Biochemist: This site is a chemical patchwork. Target helices offer nonpolar V37, P48 and V56 beside polar N49 and Q52, while R38, K53, R68 and K72 add positive charge. A small binder has to cover the greasy spots, satisfy the polar groups and respect the charge. The target is a bacterial GntR-family transcriptional regulator, a family that typically binds DNA through a winged-helix domain. Here are the two chains.
Target: MSWEIKGDRPVYAQLVEIIGQKIIKNEFPPDSKLPSVRDLAAMAEVNPNTMQKALVELETEGLISSVRTTGKYVTNDVDLIENYKRKLAVKELGAFVRKMKDLGFQVEEIKQLVDKEINDGNSFRN
Starting binder, 70 residues: DEEEEESEELFEEFKEIFNEIFKLKDEGGDNSEEFDRLLNRALDIYDELEERGDEEKAEEANRYFMALYQ

Co-folded model of the target and the binder:
Amino acid sequence: MSWEIKGDRPVYAQLVEIIGQKIIKNEFPPDSKLPSVRDLAAMAEVNPNTMQKALVELETEGLISSVRTTGKYVTNDVDLIENYKRKLAVKELGAFVRKMKDLGFQVEEIKQLVDKEINDGNSFRN
Amino acid sequence: DEEEEESEELFEEFKEIFNEIFKLKDEGGDNSEEFDRLLNRALDIYDELEERGDEEKAEEANRYFMALYQ
Repeated sequence: MSWEIKGDRPVYAQLVEIIGQKIIKNEFPPDSKLPSVRDLAAMAEVNPNTMQKALVELETEGLISSVRTTGKYVTNDVDLIENYKRKLAVKELGAFVRKMKDLGFQVEEIKQLVDKEINDGNSFRN
Repeated sequence: DEEEEESEELFEEFKEIFNEIFKLKDEGGDNSEEFDRLLNRALDIYDELEERGDEEKAEEANRYFMALYQ
């Protein structure tokens, strides 16, 4: 899948999300060396300075590191990667819950809707 | 020796460029083609330091980028 970059948000923020997801999905495995900034920029078809800004953000979050190495490496801390994955899930759930409350749903109604959706999805497939 | 001297010259250039980058940012000039050209040159030096295997200078150069984007 090519890098899908939309025009409605800063490019660097989308790159952070895309690279973070590749790390979560093991497309960039723990302790592996990332392609160079220029190679990543070419793959994503973005300005190298924009890619560098995204990589700085990922390093600030701890998902990649350049300490005592040449180049940038995915963290070998699998718990940190799992925590990052959980954080993304919570962010999505928070946005969902806020939207449901704006529509007037109460907490128990939201819970019941989520439970039903999960079960209907599974039942429909069976 | 010669490789170390070349790496030191590259890193001195990198630091000079980054001093100008910070100056432009402080003056509100981070919107310009000059700012972008300086960043491009700084990134080229960073890549060169990595290709040469100079871990210490590459790591220090990365800290400049970290400081810029905070």

Structural biologist: The structures and binding outcomes we discuss are computational predictions, not laboratory measurements. In the starting model, binder helices 2 and 3 make the contacts. L39, N40, L43, Y46, D47, E50 and E51 come from helix 2, and E55, E59, N62, F65, M66 and Y69 from helix 3.

Biochemist: The first trial is L39I, in helix 2. Is the variant expected to keep, gain or lose binding?

Structural biologist: Likely to lose binding, so the start remains the best design so far. I39 still packs on the target's N49, as L39 did. Nearby, though, the binder's N40 loses its hydrogen bond to N49, while Y69 gains one to N49 and packing on Q52. The different shape of the isoleucine side chain may fit less well here, but the contacts don't settle it.

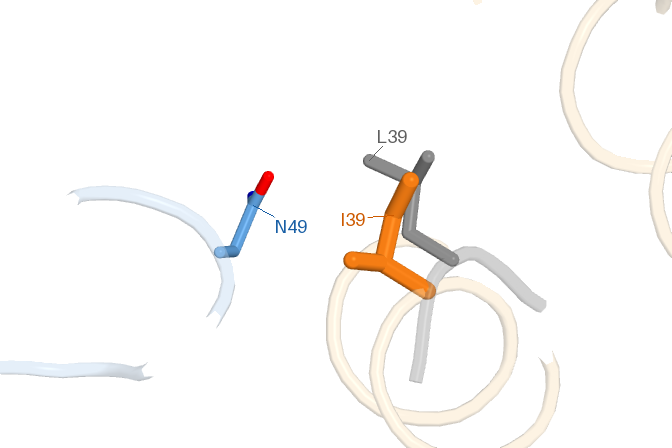
L39I in close-up, with the old side chain in gray, the new one in orange and the target's N49 in blue. The close-ups each come from a single predicted structure, whose polar contacts are dashed; the text goes by what most predictions agree on, which may be fewer bonds.

Biochemist: Next comes a triple mutation in helix 3: E59I, N62K and M66V. Does it strengthen or weaken the complex with the target?

Structural biologist: It is predicted to weaken it greatly, and the best design so far stands. No reliable bound model emerges, so only the old contacts can guide us. The binder's E59 packs on the target's V67, M66 packs on V56 and T60, and N62 hydrogen-bonds to the target's E59, S66 and K72. N62K puts a positive charge near K72, a plausible source of repulsion, but the three changes can't be separated.

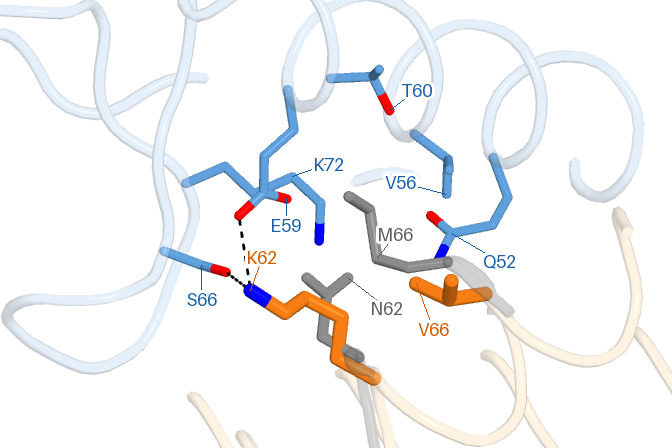
N62K and M66V in close-up, with the target's Q52, V56, E59, T60, S66 and K72.

Biochemist: Now L43E alone, in the middle of helix 2. Does it make the binder–target association less stable?

Structural biologist: Yes, much less stable by prediction, so L43 stays. L43 packs on the target's V37, P48 and Q52, and the variant gives no trustworthy pose. The likely reason is that a charged carboxylate is a poor match for a spot lined by V37 and P48. With a single mutation, the predicted loss belongs to this change.

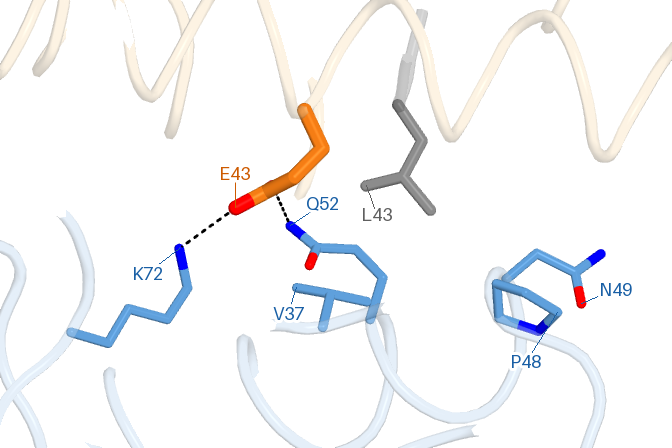
L43E in close-up, with the target's V37, P48, N49, Q52 and K72.

Biochemist: The same position again, with a neighbor: D36E and L43F, both in helix 2. Is binding expected to be kept, gained or lost?

Structural biologist: Likely lost, though less severely than with L43E. The best design so far is unchanged. D36 only grazes the target's N47 and N49, whereas L43 has real packing to lose. Phenylalanine is nonpolar too, so its bulk may be the difficulty, but D36E came along and the model of the variant is too uncertain to show either residue's new contacts.

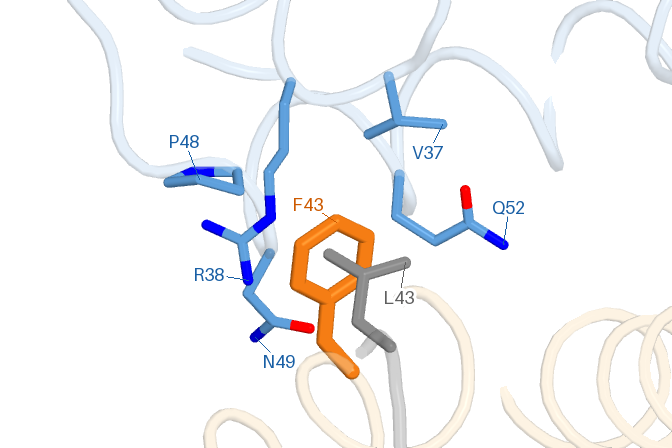
L43F in close-up, with the target's V37, R38, P48, N49 and Q52.

Biochemist: Take D47M in helix 2 together with M66I in helix 3. Do they strengthen or weaken the complex?

Structural biologist: They are predicted to strengthen it, and both are carried forward in a new best design so far. D47 packs on the target's R38 and forms a salt bridge with it; M47 keeps only the packing. I66 still packs on V56 but gives up T60, and L43 trades V37 for N49. On paper that is no clear gain in contacts, so the improvement is unexplained, and it can't be assigned to either mutation.

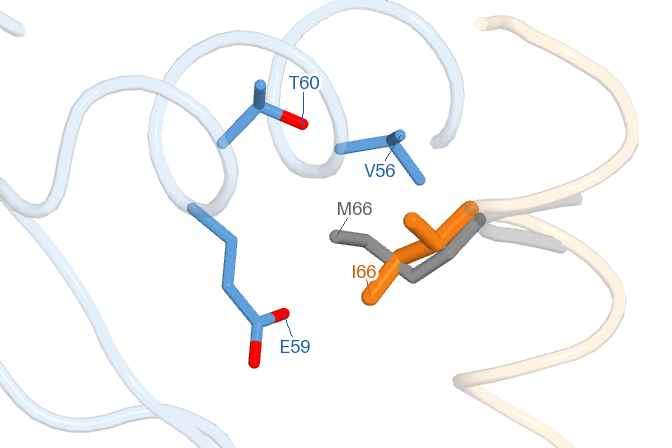
M66I in close-up, with the target's V56, E59 and T60.

Biochemist: On that background, L39G in helix 2 and F65L in helix 3. Is the association less stable?

Structural biologist: Yes, far less stable in the prediction, and neither is kept. L39 packs on the target's N49 and F65 on Q52; the variant has no dependable pose. Glycine has no side chain with which to pack, and leucine lacks the aromatic ring. Either could contribute, and the trial doesn't say which matters more.

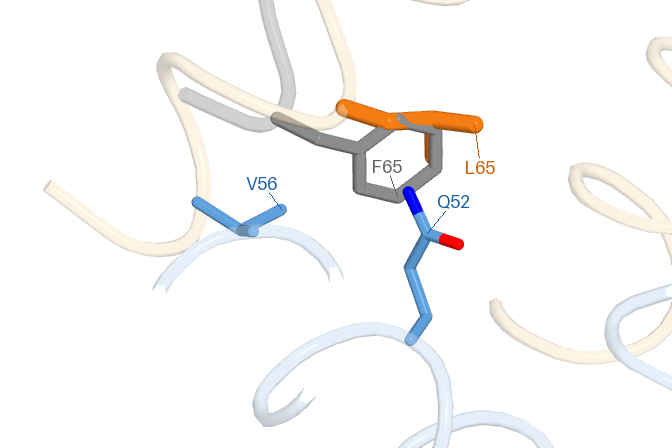
F65L in close-up, with the target's Q52 and V56.

Biochemist: Position 65 once more, this time F65Y by itself. Is the variant expected to keep, gain or lose binding?

Structural biologist: Likely to gain binding, so Y65 joins M47 and I66 in the best design so far. The ring still packs on the target's Q52, while I66 loses its steady packing on V56. Tyrosine keeps the aromatic face and adds a polar hydroxyl, which may suit this mixed surface, although no new contact shows it doing so.

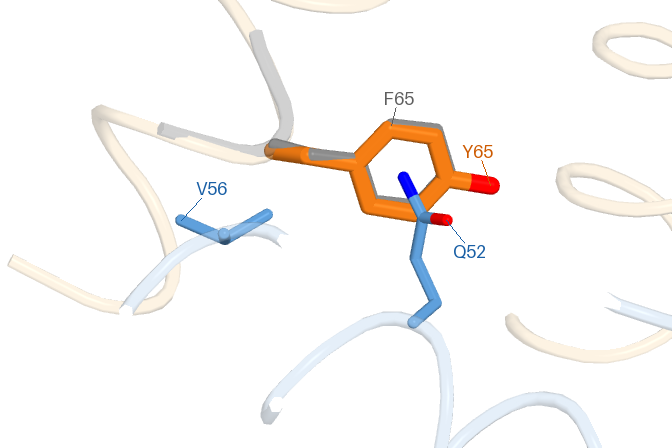
F65Y in close-up, with the target's Q52 and V56.

Biochemist: Toward the end of helix 3, I66L and Y69M. Do they strengthen or weaken the complex?

Structural biologist: The prediction is that they weaken it, and the best design so far keeps I66 and Y69. L66 does pack on the target's V56. M69 holds K53 but swaps V56 for Y12. Elsewhere, Y46 gains Q52, E50 gains a salt bridge with K72, and E55 moves from T69 to V67. Against that, N62 loses its hydrogen bonds to S66 and K72, which may outweigh the gains.

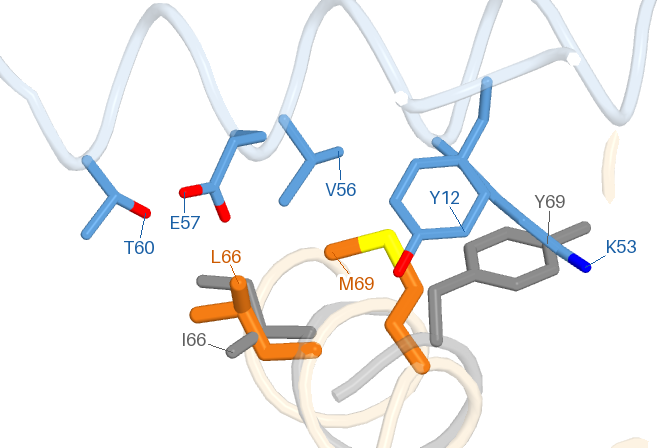
Y69M and I66L in close-up, the old binder laid onto the new pose, with the target's Y12, K53, V56, E57 and T60.

Biochemist: Then S32T in the loop, E33A at helix 2 and Y65F in helix 3. Does the trio make the association less stable?

Structural biologist: Yes, much less stable by prediction, so none is adopted. Positions 32 and 33 have no steady contact with the target before or after, and F65 packs on Q52 just as Y65 does. Losing the hydroxyl at 65 agrees with the gain predicted for F65Y, but the contacts don't account for so large a drop.

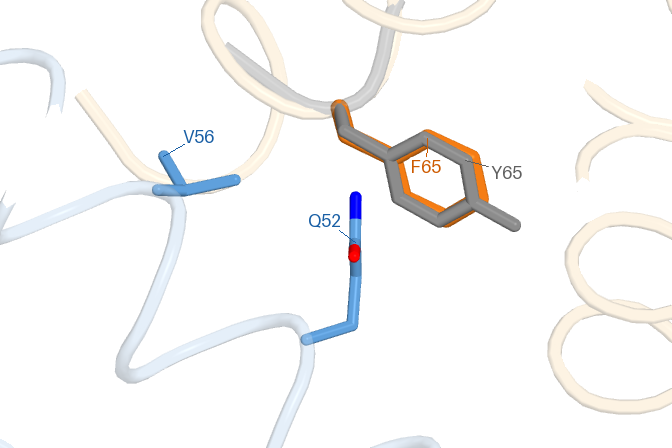
Y65F in close-up, with the target's Q52 and V56.

Biochemist: Another triple: Y46D in helix 2, with E55P and Y69R in helix 3. Is binding expected to be kept, gained or lost?

Structural biologist: Likely lost, and by a wide margin; the best design so far stands. Y46 hydrogen-bonds to the target's K72, E55 packs on T69, and Y69 packs on K53 and V56. The variant has no reliable pose. Proline tends to disrupt a helix, and Y69R brings positive charge toward K53, so there are at least two suspects and no way to choose between them.

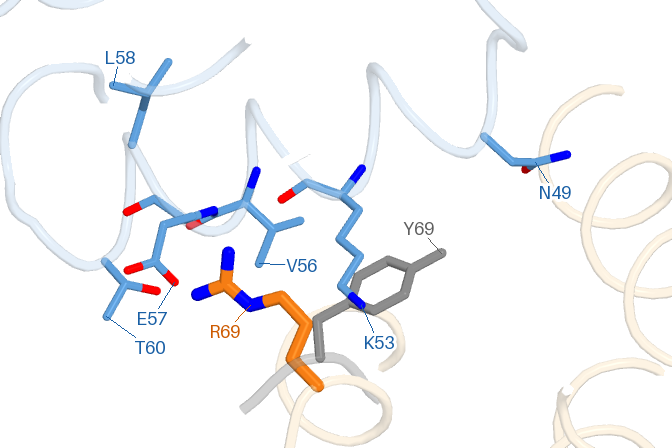
Y69R in close-up, laid onto the earlier design's pose, with the target's N49, K53, V56, E57, L58 and T60.

Biochemist: Now E59Y alone, in helix 3. Does it strengthen or weaken the complex?

Structural biologist: Neither, according to the prediction: the two rank about the same, and E59 is retained for now. In the current best design, the binder's E59 has no steady target contact, while Y59 packs on the target's S66 and V67. The aromatic ring finds a surface, yet that added packing brings no predicted benefit by itself.

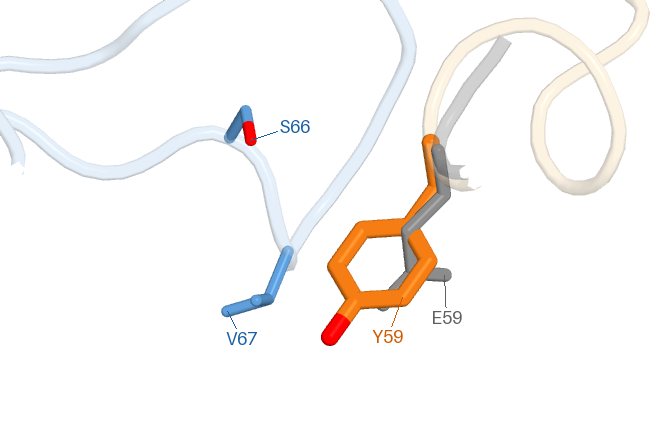
E59Y in close-up, with the target's S66 and V67.

Biochemist: Consider D44E and Y46R in helix 2 with N62H in helix 3. Is the association less stable?

Structural biologist: Yes, far less stable as modelled, and all three are dropped. The salt bridge from D44 to the target's R38 disappears with E44. Y46 gives up its hydrogen bond to K72, and R46 sits near that lysine with the same charge. H62 keeps the target's E59 but loses S66 and K72. Repulsion at K72 probably hurts, though the shares can't be divided.

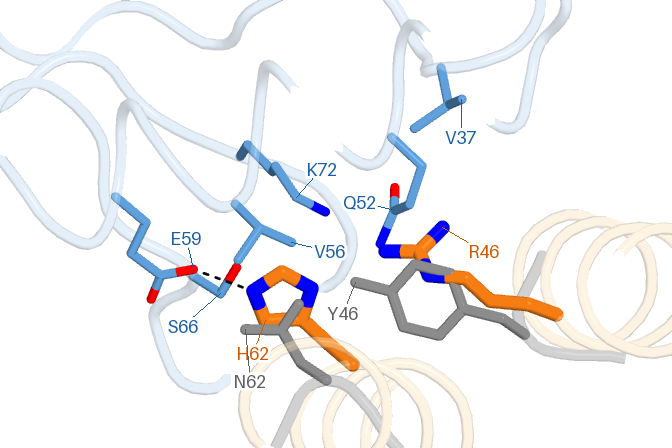
N62H and Y46R in close-up, with the target's V37, Q52, V56, E59, S66 and K72.

Biochemist: L43M in helix 2, with E55F and E59Y in helix 3. Is this variant expected to keep, gain or lose binding?

Structural biologist: Likely to gain binding, and all three enter the best design so far. M43 holds the target's P48, N49 and Q52, as L43 did. F55 packs on T69 and T70, and Y59 on S66, V67 and R68. Y46 now packs on V37 and Q52, and M47 adds P48, while D44 loses its salt bridge with R38. Broader nonpolar and aromatic cover is a reasonable explanation. E59Y alone was neutral, so the gain needs L43M, E55F or the combination.

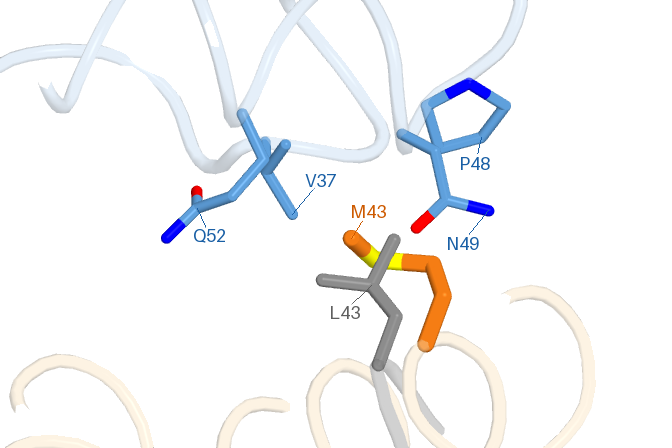
L43M in close-up, with the target's V37, P48, N49 and Q52.

Biochemist: Helix 2 again: M43L and M47E. Do they strengthen or weaken the complex?

Structural biologist: They are predicted to weaken it, so both methionines stay. L43 keeps its predecessor's contacts and even adds V37. E47, however, packs only on the target's R38, where M47 also covers V37 and P48. Y46 loses V37 and Q52, and E56 loses its packing on R68. A charged side chain probably covers V37 and P48 poorly, but the mutations were tested as a pair.

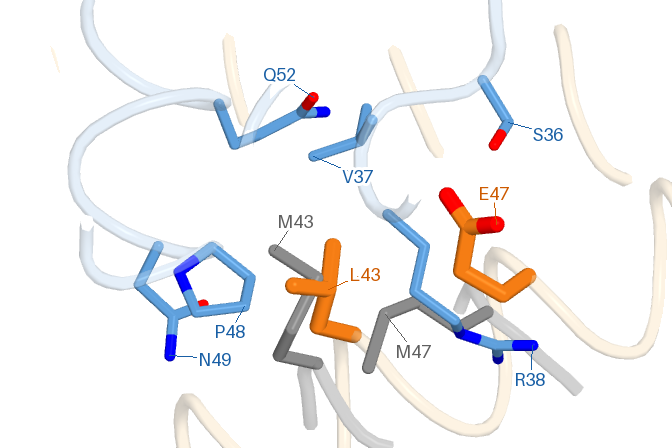
M43L and M47E in close-up, with the target's S36, V37, R38, P48, N49 and Q52.

Biochemist: Three polar residues turn nonpolar: N40L in helix 2, E56L and N62A in helix 3. Is the association less stable?

Structural biologist: Yes, much less stable by prediction, and the best design so far is untouched. N40 hydrogen-bonds to the target's N49. E56 packs on R68 and shares a backbone-to-backbone hydrogen bond with it. N62 hydrogen-bonds to the target's Q52, E59, S66 and K72. The variant gives no dependable pose, but leucine and alanine side chains can't make hydrogen bonds, which likely contributes.

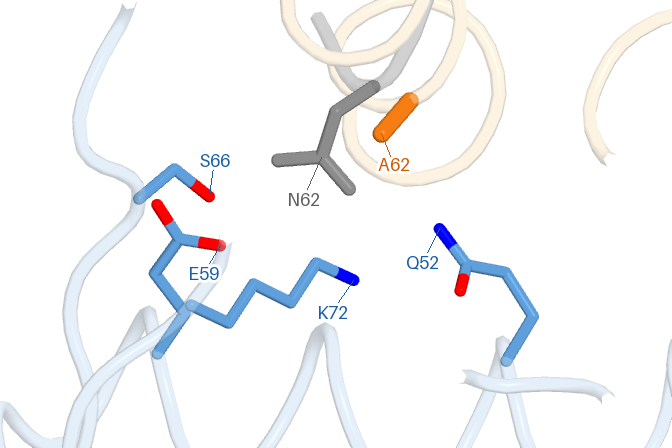
N62A in close-up, laid onto the earlier design's pose, with the target's Q52, E59, S66 and K72.

Biochemist: And Y46Q in helix 2 with N62R in helix 3: is binding expected to be kept, gained or lost?

Structural biologist: Likely lost, again by a large margin. Q46 hydrogen-bonds to the target's Q52 but no longer packs on V37, and M47 loses V37 as well. R62 gains a salt bridge with the target's E59 and keeps S66, yet loses the hydrogen bonds to Q52 and K72. Lost aromatic packing and positive charge near K72 are both plausible causes.

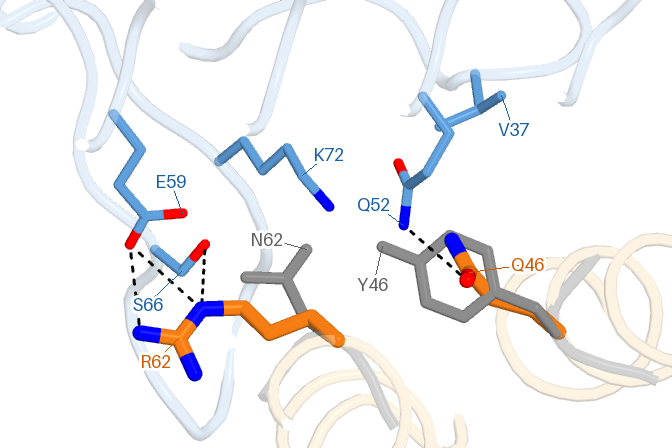
N62R and Y46Q in close-up, with the target's V37, Q52, E59, S66 and K72.

Biochemist: So which design finishes on top?

Structural biologist: The one carrying L43M, D47M, E55F, E59Y, F65Y and M66I, predicted to bind far better than the start.
Final binder: DEEEEESEELFEEFKEIFNEIFKLKDEGGDNSEEFDRLLNRAMDIYMELEERGDFEKAYEANRYYIALYQ

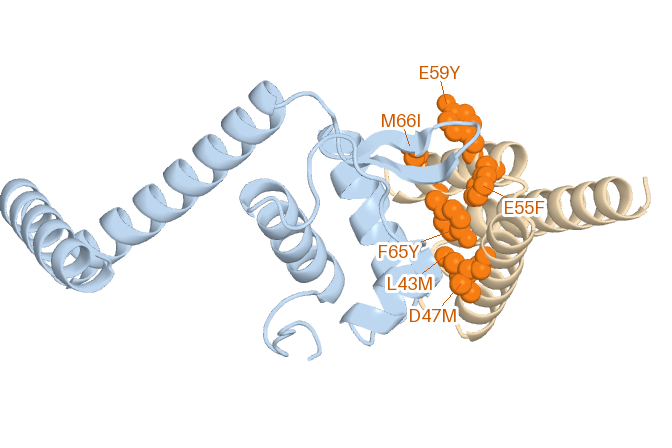
The whole final complex, with the target in pale blue, the binder in pale orange and the side chains that differ from the start as orange spheres.

Biochemist: What does this target want from a binder, then?

Structural biologist: In helix 2, the predictions favor a flexible nonpolar side chain at 43, leucine or methionine, facing P48, N49 and Q52. Glutamate there is the clearest thing to avoid, since it failed alone. They also favor leucine at 39, methionine at 47 and tyrosine at 46, where aspartate, arginine and glutamine all came with large predicted losses, though always in company.

Biochemist: And helix 3?

Structural biologist: Asparagine at 62 looks central, because it bonds to several polar target residues at once. Lysine, histidine, alanine and arginine all appear in strongly losing combinations, though never alone. Tyrosine at 65 has the support of a single-mutation trial. Aromatics at 55 and 59 suit the stretch from S66 to T70 within the winning combination, and tyrosine at 69 covers K53 and V56. Isoleucine at 66 is favored more tentatively.

Biochemist: What about charge?

Structural biologist: The predictions favor keeping acids where they meet arginine: E51 with R38, and E56 and E60 with R68. These are inferences from the final model, as E51 and E60 were never varied and E56 only in a group. New positive charge near K53 or K72 is best avoided, as is acid against V37 and P48.